# Side-chain swaps in a nanobody against a Clostridium ASCH domain protein

The target was an ASCH domain-containing protein from Clostridium, possibly a single domain of it. Its site included a basic patch (Arg6, Arg25, Lys30, Arg31), a helix and loop running from Ser92 to Ser96, and a flank around Gln8 and Met45. All structures and binding outcomes here were computed, and none was checked by experiment.

Target sequence: MVHTMRLQEKYFDLIRLNRKIIEVRLNDTKRKSLSINDIIIFFKMSNHSESIKVSVDKITKFSSFKCLLSQIDIKDLGISKKDKNVFLQELSSIYSSADEKQLGVLGIKFHILD

Starting nanobody: QVQLVESGGGLVQAGGSLRLSCAASGRTSSIFNVGWFRQAPGKEREFVAAIYLRSGLTYYADSVKGRFTISRDNAKNTVYLQMNSLKPEDTAVYYCAAASRGSGDSGDEDDYQYWGQGTQVTVSS

Co-folded model of the target and the binder:
């Protein structure tokens, strides 16, 4: 199955450089359809001119973004340890705490396809 | 259910400005983020800007960065698009859209459940 996902430019660029290999999302209806070996095509939120095609290697569900960050190597998200709290604030701006508690969150590990 | 009504479109000369409004009514407490999209004649509808109503976080298409500003007035249930330095290429029907849940995909029209009927913006050279 093929999925499309939009990314902020900074995270798109980190995937292209193979510095980010895990994406974090709410486990909403759209993400519940993801399976291992599915293809994700990433686009920038700001334009559709560039894309990155990846294959899903692993999908892990966590009870919260904070729990996810305690168990995943933060470098695989493309961020540094000093930016952990800023990253959590960014996620709370995108996702409500109610949805986070109700649905849980996903760490989606992948690799770039040529 | 949510109803969205755009206003503020019109004819303007290149270099000019317009301010679009998107007024929401109905179950407005269910709206999590609002996006603006546009469709020029003969083209696919494209993302312009989005705002998360609770946090104020914003995103912009590259074609409008630095010229357009999305903002909100939560007391009035209204989102604005301030369009400055307008170009003929900005000519389009502008739609506001609302999503009931944050997804990380605010630039994807498929994540928006409610749509206005659109307002025409025409930029003459």
């Amino acid at each position: 199955m093929v999925h499309t996902m939009r990314l902020q430019e900074k995270y798109f660029d980190l995937i292209r450089l193979n510095r980010k290999i895990i994406e974090v999302r709410l486990n909403d209806t759209k993400r519940k359809s993801l399976s291992i070996n599915d293809i994700i095509i990433f686009f920038k939120m700001s334009n559709h001119s560039e894309s990155i095609k990846v294959s899903v290697d692993k999908i892990t569900k966590f009870s919260s973004f904070k729990c996810l960050l305690s168990q995943i190597d933060i470098k695989d998200l493309g961020i540094s340890k000093k930016d952990k709290n800023v990253f959590l604030q960014e996620l709370s701006s995108i996702y409500s705490s109610a949805d986070e508690k109700q649905l849980g969150v996903l760490g989606i590990k992948f690799h770039i396809l040529d | 259910q949510v109803q969205l009504v755009e206003s503020g479109g019109g004819l303007v000369q290149a270099g000019g400005s317009l301010r679009l409004s998107c007024a929401a009514s109905g179950r407005t407490s269910s709206i999590f983020n609002v996006g603006w999209f546009r469709q020029a004649p003969g083209k696919e509808r494209e993302f312009v800007a989005a705002i998360y109503l609770r946090s104020g976080l914003t995103y912009y298409a590259d074609s409008v960065k630095g010229r357009f500003t999305i903002s909100r007035d939560n007391a009035k249930n209204t989102v604005y698009l301030q369009m400055n330095s307008l170009k003929p290429e900005d000519t389009a029907v502008y739609y506001c859209a609302a999503a009931s849940r944050g997804s990380g995909d605010s630039g994807d029209e498929d994540d928006y459940q409610y749509w206005g009927q659109g307002t025409q913006v025409t930029v003459s050279s």

Residues are numbered sequentially along each chain, without an antibody numbering scheme. Each trial altered the current lead, initially the starting nanobody, and was compared with it. Swapped residues always belong to the binder.

## Trial 1: Ser103 to Glu and Gly107 to Asp

Together these CDR3 swaps were predicted to weaken binding greatly and were dropped. Ser103 had made backbone hydrogen bonds with target Arg31 and Tyr95, while Gly107 had grazed Arg6 and Met45. The variant had no reliable docked position, so neither swap could be singled out.

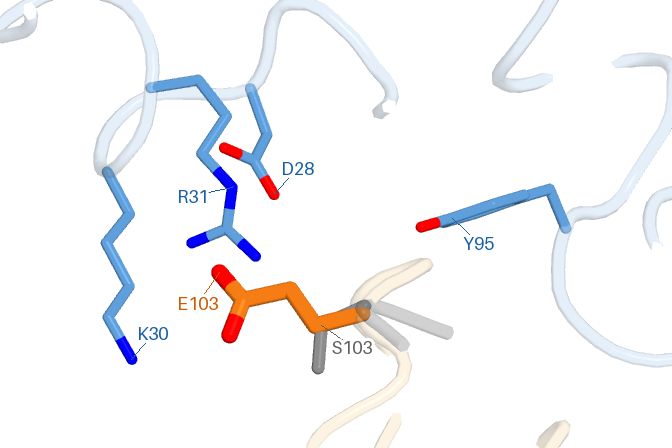
Ser103 to Glu beside target Asp28, Lys30, Arg31 and Tyr95, with the old side chain gray, the new one orange and target residues blue. Throughout, dashed lines are the polar contacts of just the one model drawn; the text goes by what most predictions agree on, which may be fewer bonds.

## Trial 2: Tyr52 to Lys

Predicted binding fell sharply with this CDR2 swap, which was discarded. Tyr52 had rested against target Ile94, whereas the lysine variant could not be placed with confidence. A flexible, charged side chain was probably a poor substitute for a ring against that nonpolar residue.

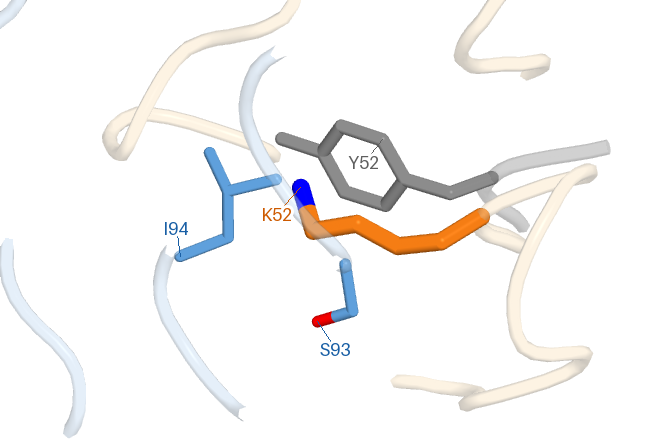
Tyr52 to Lys, with target Ser93 and Ile94.

## Trial 3: Asp105 to Ser and Gly107 to Leu

This CDR3 pair was also predicted to weaken binding severely and was set aside. Asp105 had formed salt bridges with target Arg25, Lys30 and Arg31 and a hydrogen bond to the Arg6 backbone. No dependable complex emerged. Losing that well-placed charge was a plausible cause, although the added bulk at 107 may have contributed.

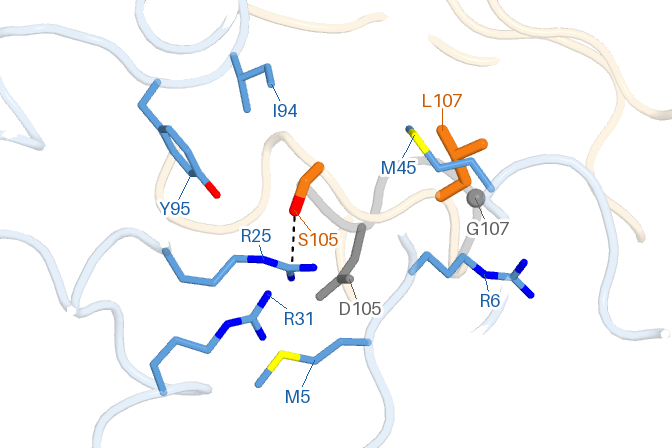
Asp105 to Ser and Gly107 to Leu, with target residues including Arg6, Arg25, Arg31 and Met45.

## Trial 4: Ser103 to Thr

Predicted binding was essentially unchanged, and serine stayed. Threonine preserved the backbone hydrogen bonds with target Arg31 and Tyr95, suggesting room for an extra methyl group. Elsewhere, binder Arg54 gained a hydrogen bond to the target's Ser92 backbone, while binder Lys65 lost its salt bridge with target Glu9.

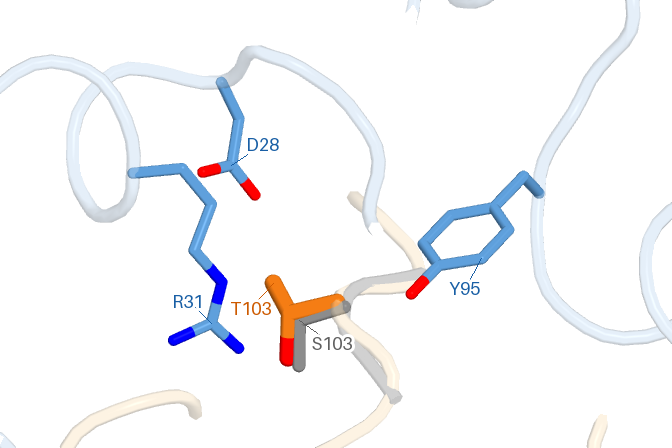
Ser103 to Thr, with target Asp28, Arg31 and Tyr95.

## Trial 5: Ser103 to Glu

On its own, this swap was predicted to weaken binding greatly and was rejected. The backbone hydrogen bonds with target Arg31 and Tyr95 disappeared, and the new carboxylate lay near target Asp28. Binder Phe32 and Arg101 also lost some packing. Repulsion from Asp28 would explain why threonine was tolerated and glutamate was not, and could have accounted for trial 1.

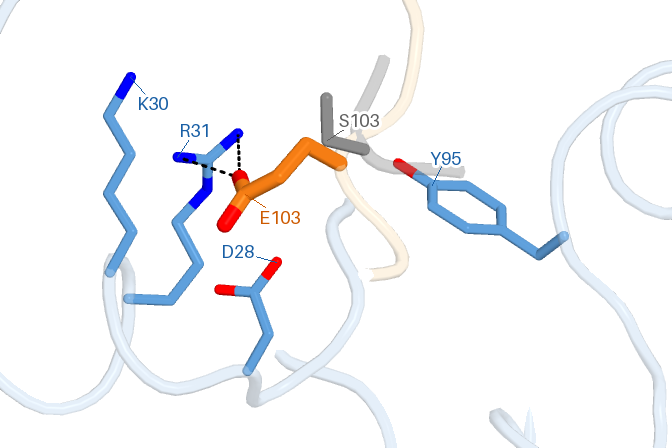
Ser103 to Glu, with target Asp28, Lys30, Arg31 and Tyr95.

## Trial 6: Phe32 to His

This CDR1 swap was predicted to strengthen binding, and the variant became the current lead. Phenylalanine had lain against target Ile94, Tyr95 and Ser96; histidine instead hydrogen-bonded to the Ile94 backbone. Binder Arg54 and Ser103 also gained hydrogen bonds, with target Ser92 and Arg25 respectively. A polar side chain may have better suited this stretch of accessible backbone.

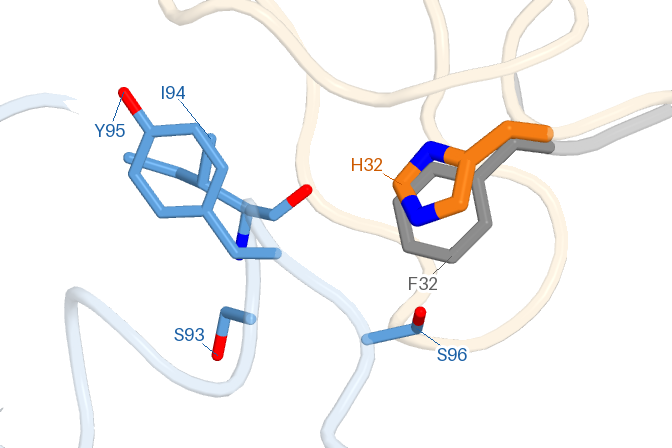
Phe32 to His, with target Ser93, Ile94, Tyr95 and Ser96.

## Trial 7: Arg101 to Lys and Gly104 to Ser

Weaker binding was predicted for this CDR3 pair, so it was not kept. Arg101 had packed against target Leu26, Asp99 and Leu103 and formed a salt bridge with Asp99, which lysine only brushed. Ser104 improved on glycine's faint contacts by meeting target Arg25 and hydrogen-bonding to Tyr95, but binder His32 and Ser103 lost hydrogen bonds. Removing arginine's reach and broad guanidinium group was a likely cost, though it was not tested alone.

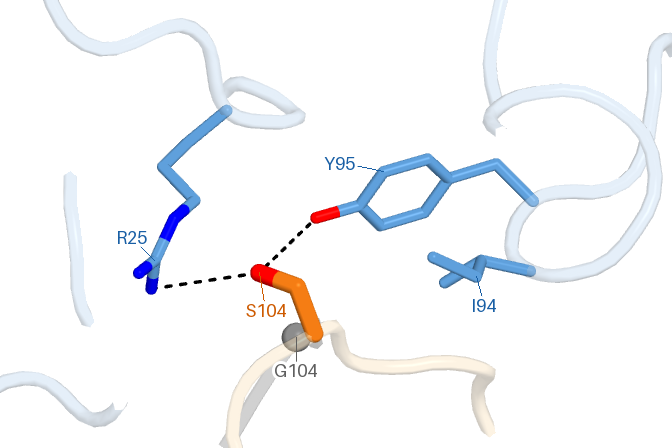
Gly104 to Ser, with target Arg25, Ile94 and Tyr95.

## Trial 8: Tyr59 to Gln

The swap was predicted to weaken binding, and tyrosine remained. Its CDR2 ring had covered target Gln8 and Met45, which glutamine scarcely reached. Binder Phe47 and Leu57 picked up packing, but framework Asp62 lost its hydrogen bonds to target Ser46 and Asn47. The ring may have helped seat this whole flank.

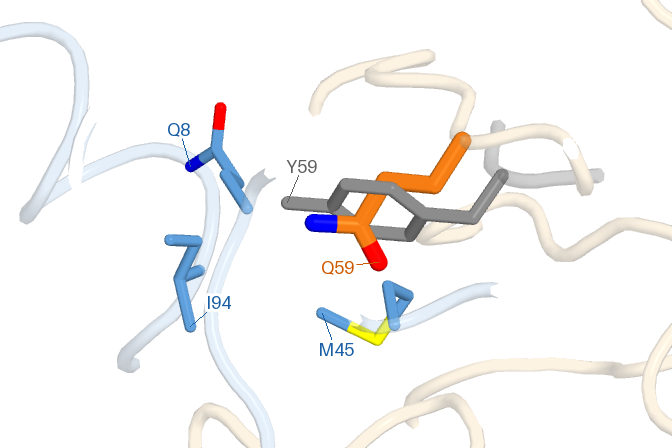
Tyr59 to Gln, with target Gln8, Met45 and Ile94.

## Trial 9: Tyr52 to Phe and Gly104 to Gln

Predicted binding strengthened, and both swaps entered the current lead. Phe52 packed against target Ile94 as tyrosine had, suggesting that the hydroxyl was dispensable. Where glycine had made only glancing contacts, Gln104 lay against target Arg25, Ile94 and Tyr95 and hydrogen-bonded to Tyr95 and the Val24 backbone. Binder His32 and Ser103 lost hydrogen bonds. The new contacts pointed to glutamine, but the pair's contributions were not separated.

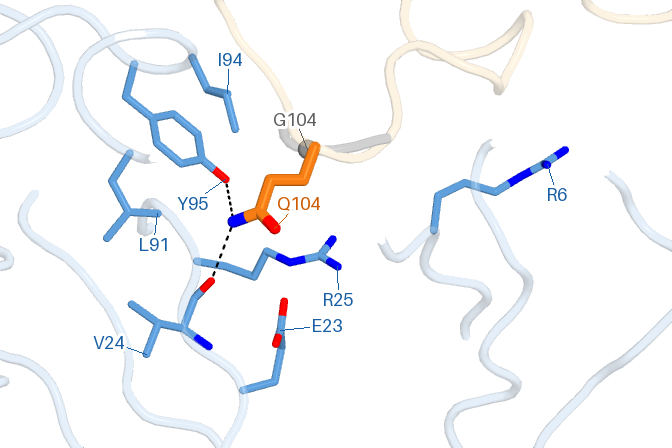
Gly104 to Gln, with target residues including Val24, Arg25, Ile94 and Tyr95.

## Trial 10: Gln104 to Ala

A large loss of binding was predicted, and alanine was rejected. It still met target Arg25 but gave up the packing against Ile94 and Tyr95 and the hydrogen bonds to Val24 and Tyr95. This single swap showed how heavily the modelled interface relied on glutamine's side chain.

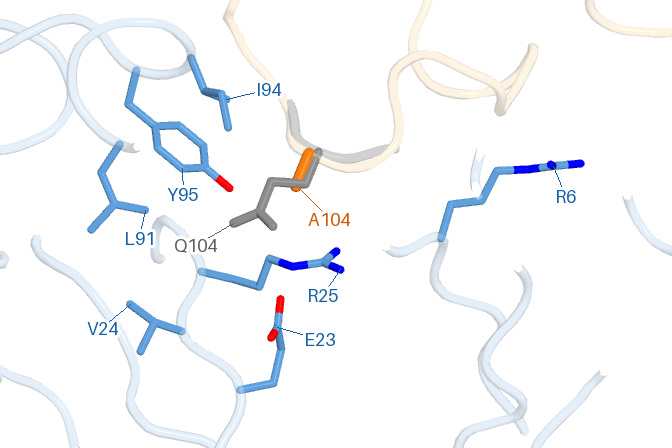
Gln104 to Ala, with target residues including Val24, Arg25, Ile94 and Tyr95.

## Trial 11: Gln104 to Ile

Isoleucine too was predicted to weaken binding markedly and was not adopted. It packed against target Gln8, Arg25 and Ile94 but could not replace glutamine's hydrogen bonds, and binder Leu57 lost its packing against target Ser93. Nonpolar bulk apparently could not stand in for the amide.

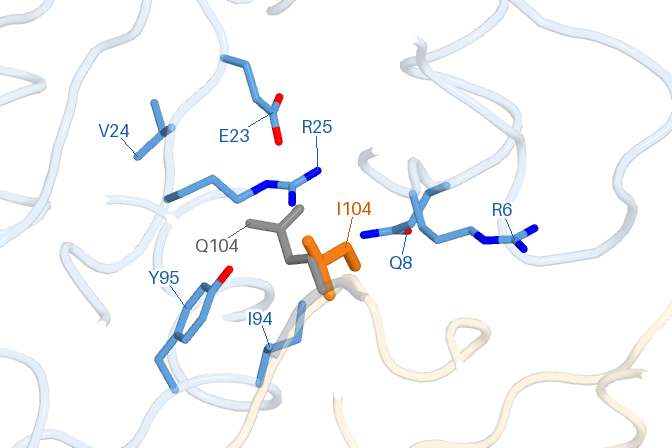
Gln104 to Ile, with target residues including Gln8, Val24, Arg25 and Ile94.

## Trial 12: Gln104 to Tyr

Predicted binding again dropped steeply, leaving glutamine in place. Tyrosine packed broadly against target Gln8, Arg25, Leu91, Ile94 and Tyr95, yet its hydroxyl reproduced none of glutamine's hydrogen bonds. Binder Leu57 again lost its Ser93 packing. Taken together, the swaps at 104 suggested that correctly placed polar atoms mattered more than contact area.

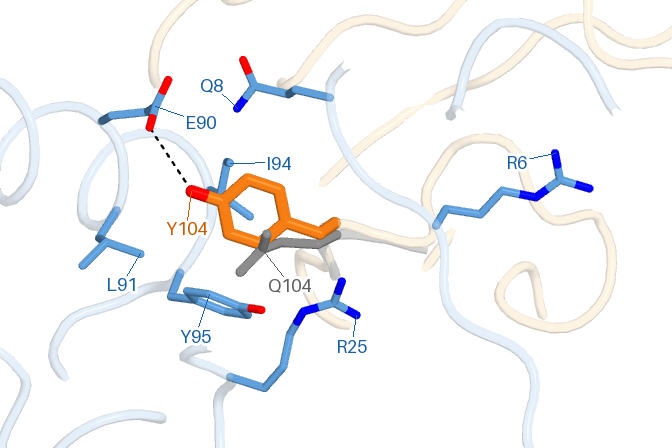
Gln104 to Tyr, with target residues including Gln8, Arg25, Leu91, Ile94 and Tyr95.

## Trial 13: His32 to Asn and Asp111 to Glu

These swaps were predicted to strengthen binding and were carried forward. His32 by then only skimmed target Ile94 and Ser96, and asparagine likewise just brushed Ile94. In CDR3, Glu111 kept aspartate's salt bridge with target Lys30, while binder Asp110 gained one with the same lysine. The longer acid may have helped the loop settle around Lys30, but neither swap was isolated.

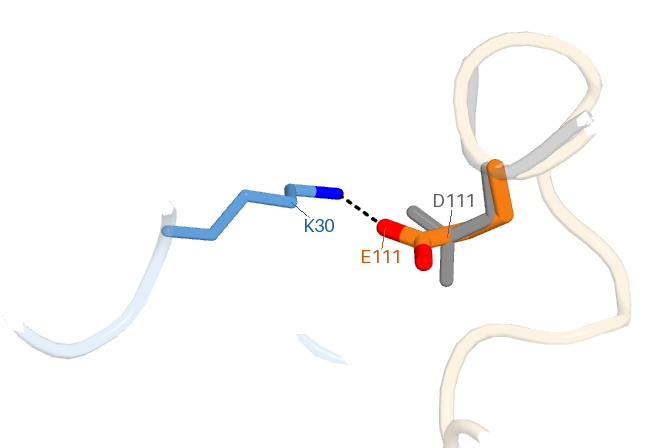
Asp111 to Glu, with target Lys30.

## Trial 14: Arg54 to Tyr and Tyr59 to Asn

Much weaker binding was predicted for this CDR2 pair, and both swaps were dropped. Arg54 had hydrogen-bonded to the backbone of target Ser92 and Tyr95; tyrosine retained only the Tyr95 bond. Asn59 gave up the ring's packing against target Gln8 and Met45, keeping just a faint touch on Met45. That echoed trial 8, although both swaps could have contributed.

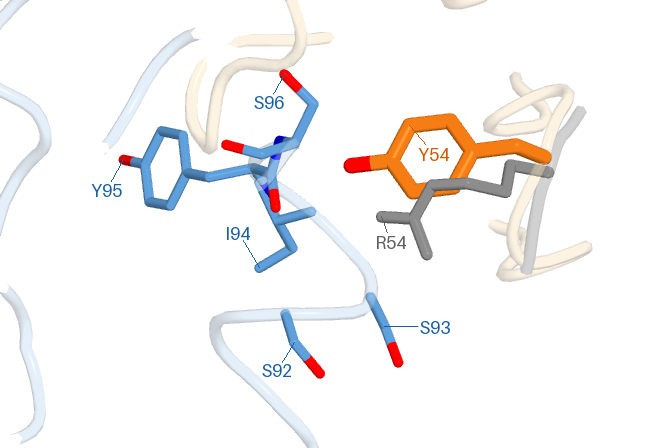
Arg54 to Tyr, with the target stretch from Ser92 to Ser96.

## Trial 15: Arg54 to Tyr and Ser55 to Phe

This combination was predicted to weaken binding and was not retained. Tyr54 made no lasting target contact. Phe55 lay against target Ser92 and Ser93 but sacrificed serine's hydrogen bond to the Ser93 backbone. Binder Tyr59 gained a hydrogen bond to target Gln8, while binder Asp105 lost its Lys30 salt bridge. The end of the target helix seemed to favor hydrogen-bond donors over added rings.

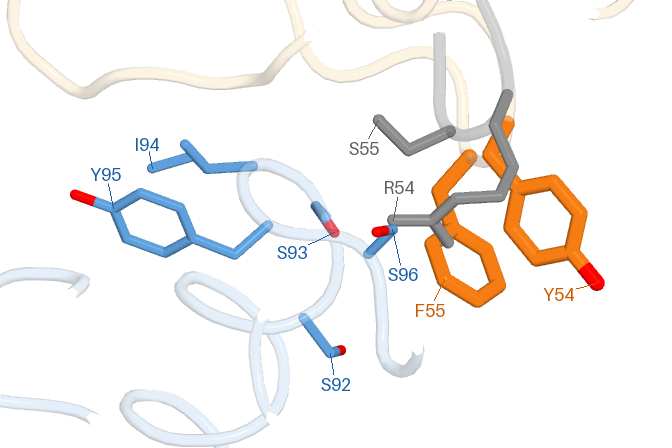
Ser55 to Phe and Arg54 to Tyr, with target Ser92 through Ser96.

## Trial 16: Ser106 to Gly and Gly107 to Ile

Predicted binding held about level, so the current lead stood. Gly106 lost serine's slight contact with target Met45, while Ile107 turned glycine's light touch on Arg6 and Met45 into packing. Possibly offsetting this, binder Tyr59 lost its packing against target Gln8, and binder Asp62 its hydrogen bonds with target Ser46. Tolerance of bulk here made Asp105 the likelier explanation for trial 3.

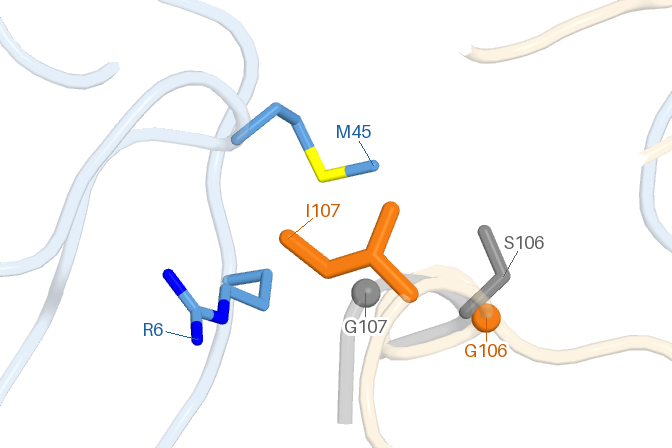
Gly107 to Ile and Ser106 to Gly, with target Arg6 and Met45.

## Trial 17: Gly102 to Asn

The swap was predicted to weaken binding greatly and was discarded. Glycine in CDR3 had lightly touched target Leu26, Ile94 and Tyr95. Asparagine packed against Ile94 and hydrogen-bonded to its backbone, but binder Leu57, Tyr59 and Arg101 lost packing against target Ile94, Gln8 and Leu26 respectively. Glycine's small size or backbone freedom probably helped its neighbors fit.

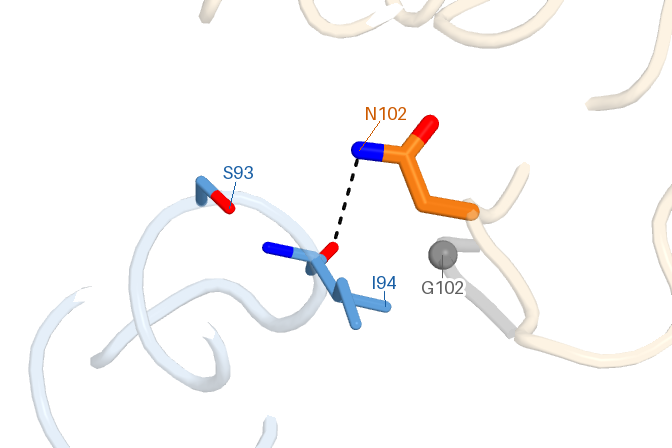
Gly102 to Asn, with target Ser93 and Ile94.

## The resulting design

The best design came from trial 13 and differed from the start by Phe32 to Asn, Tyr52 to Phe, Gly104 to Gln and Asp111 to Glu. It was predicted to bind far more strongly than the starting nanobody, with a confidently modelled interface.

Final nanobody: QVQLVESGGGLVQAGGSLRLSCAASGRTSSINNVGWFRQAPGKEREFVAAIFLRSGLTYYADSVKGRFTISRDNAKNTVYLQMNSLKPEDTAVYYCAAASRGSQDSGDEDEYQYWGQGTQVTVSS

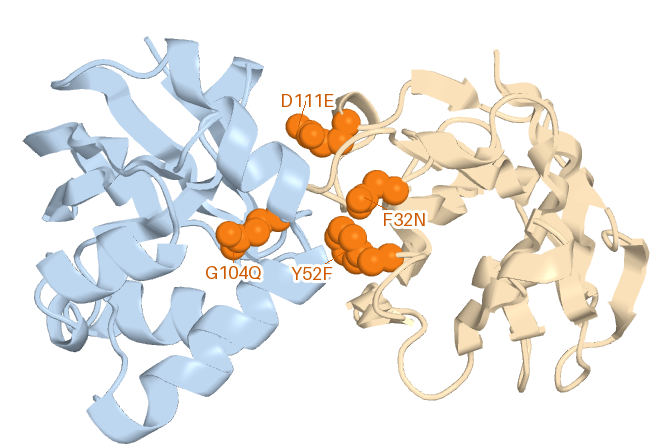
The whole final complex, with the target pale blue, the binder pale orange and side chains that differ from the start as orange spheres.

## What the predictions favored

In CDR3, the clearest preference was glutamine at binder position 104, hydrogen-bonding to target Val24 and Tyr95. The best model also set Arg101 against target Leu26, Asp99 and Leu103, and matched the basic patch with acids: Asp105 at its center, Asp108 by Arg6, and Asp110 and Glu111 by Lys30. Position 102 favored glycine, and 103 a small, neutral residue.

In CDR2, the predictions favored rings at 52 and 59, against target Ile94 and the Gln8 and Met45 flank respectively. Donors at 54 and 55 met the backbone around target Ser92 and Ser93, while framework Asp62 engaged Ser46 and Asn47. Polar residues suited position 32, though its contacts did not fully explain why.

The predictions argued against an acid at 103 near target Asp28, lysine at 52, amides at 59, asparagine at 102, and alanine, isoleucine or tyrosine at 104. Removing Arg54, Ser55, Arg101 or Asp105 also looked risky, on evidence from paired swaps only. New contacts tended to disappoint when they came at the expense of established hydrogen bonds or neighboring packing.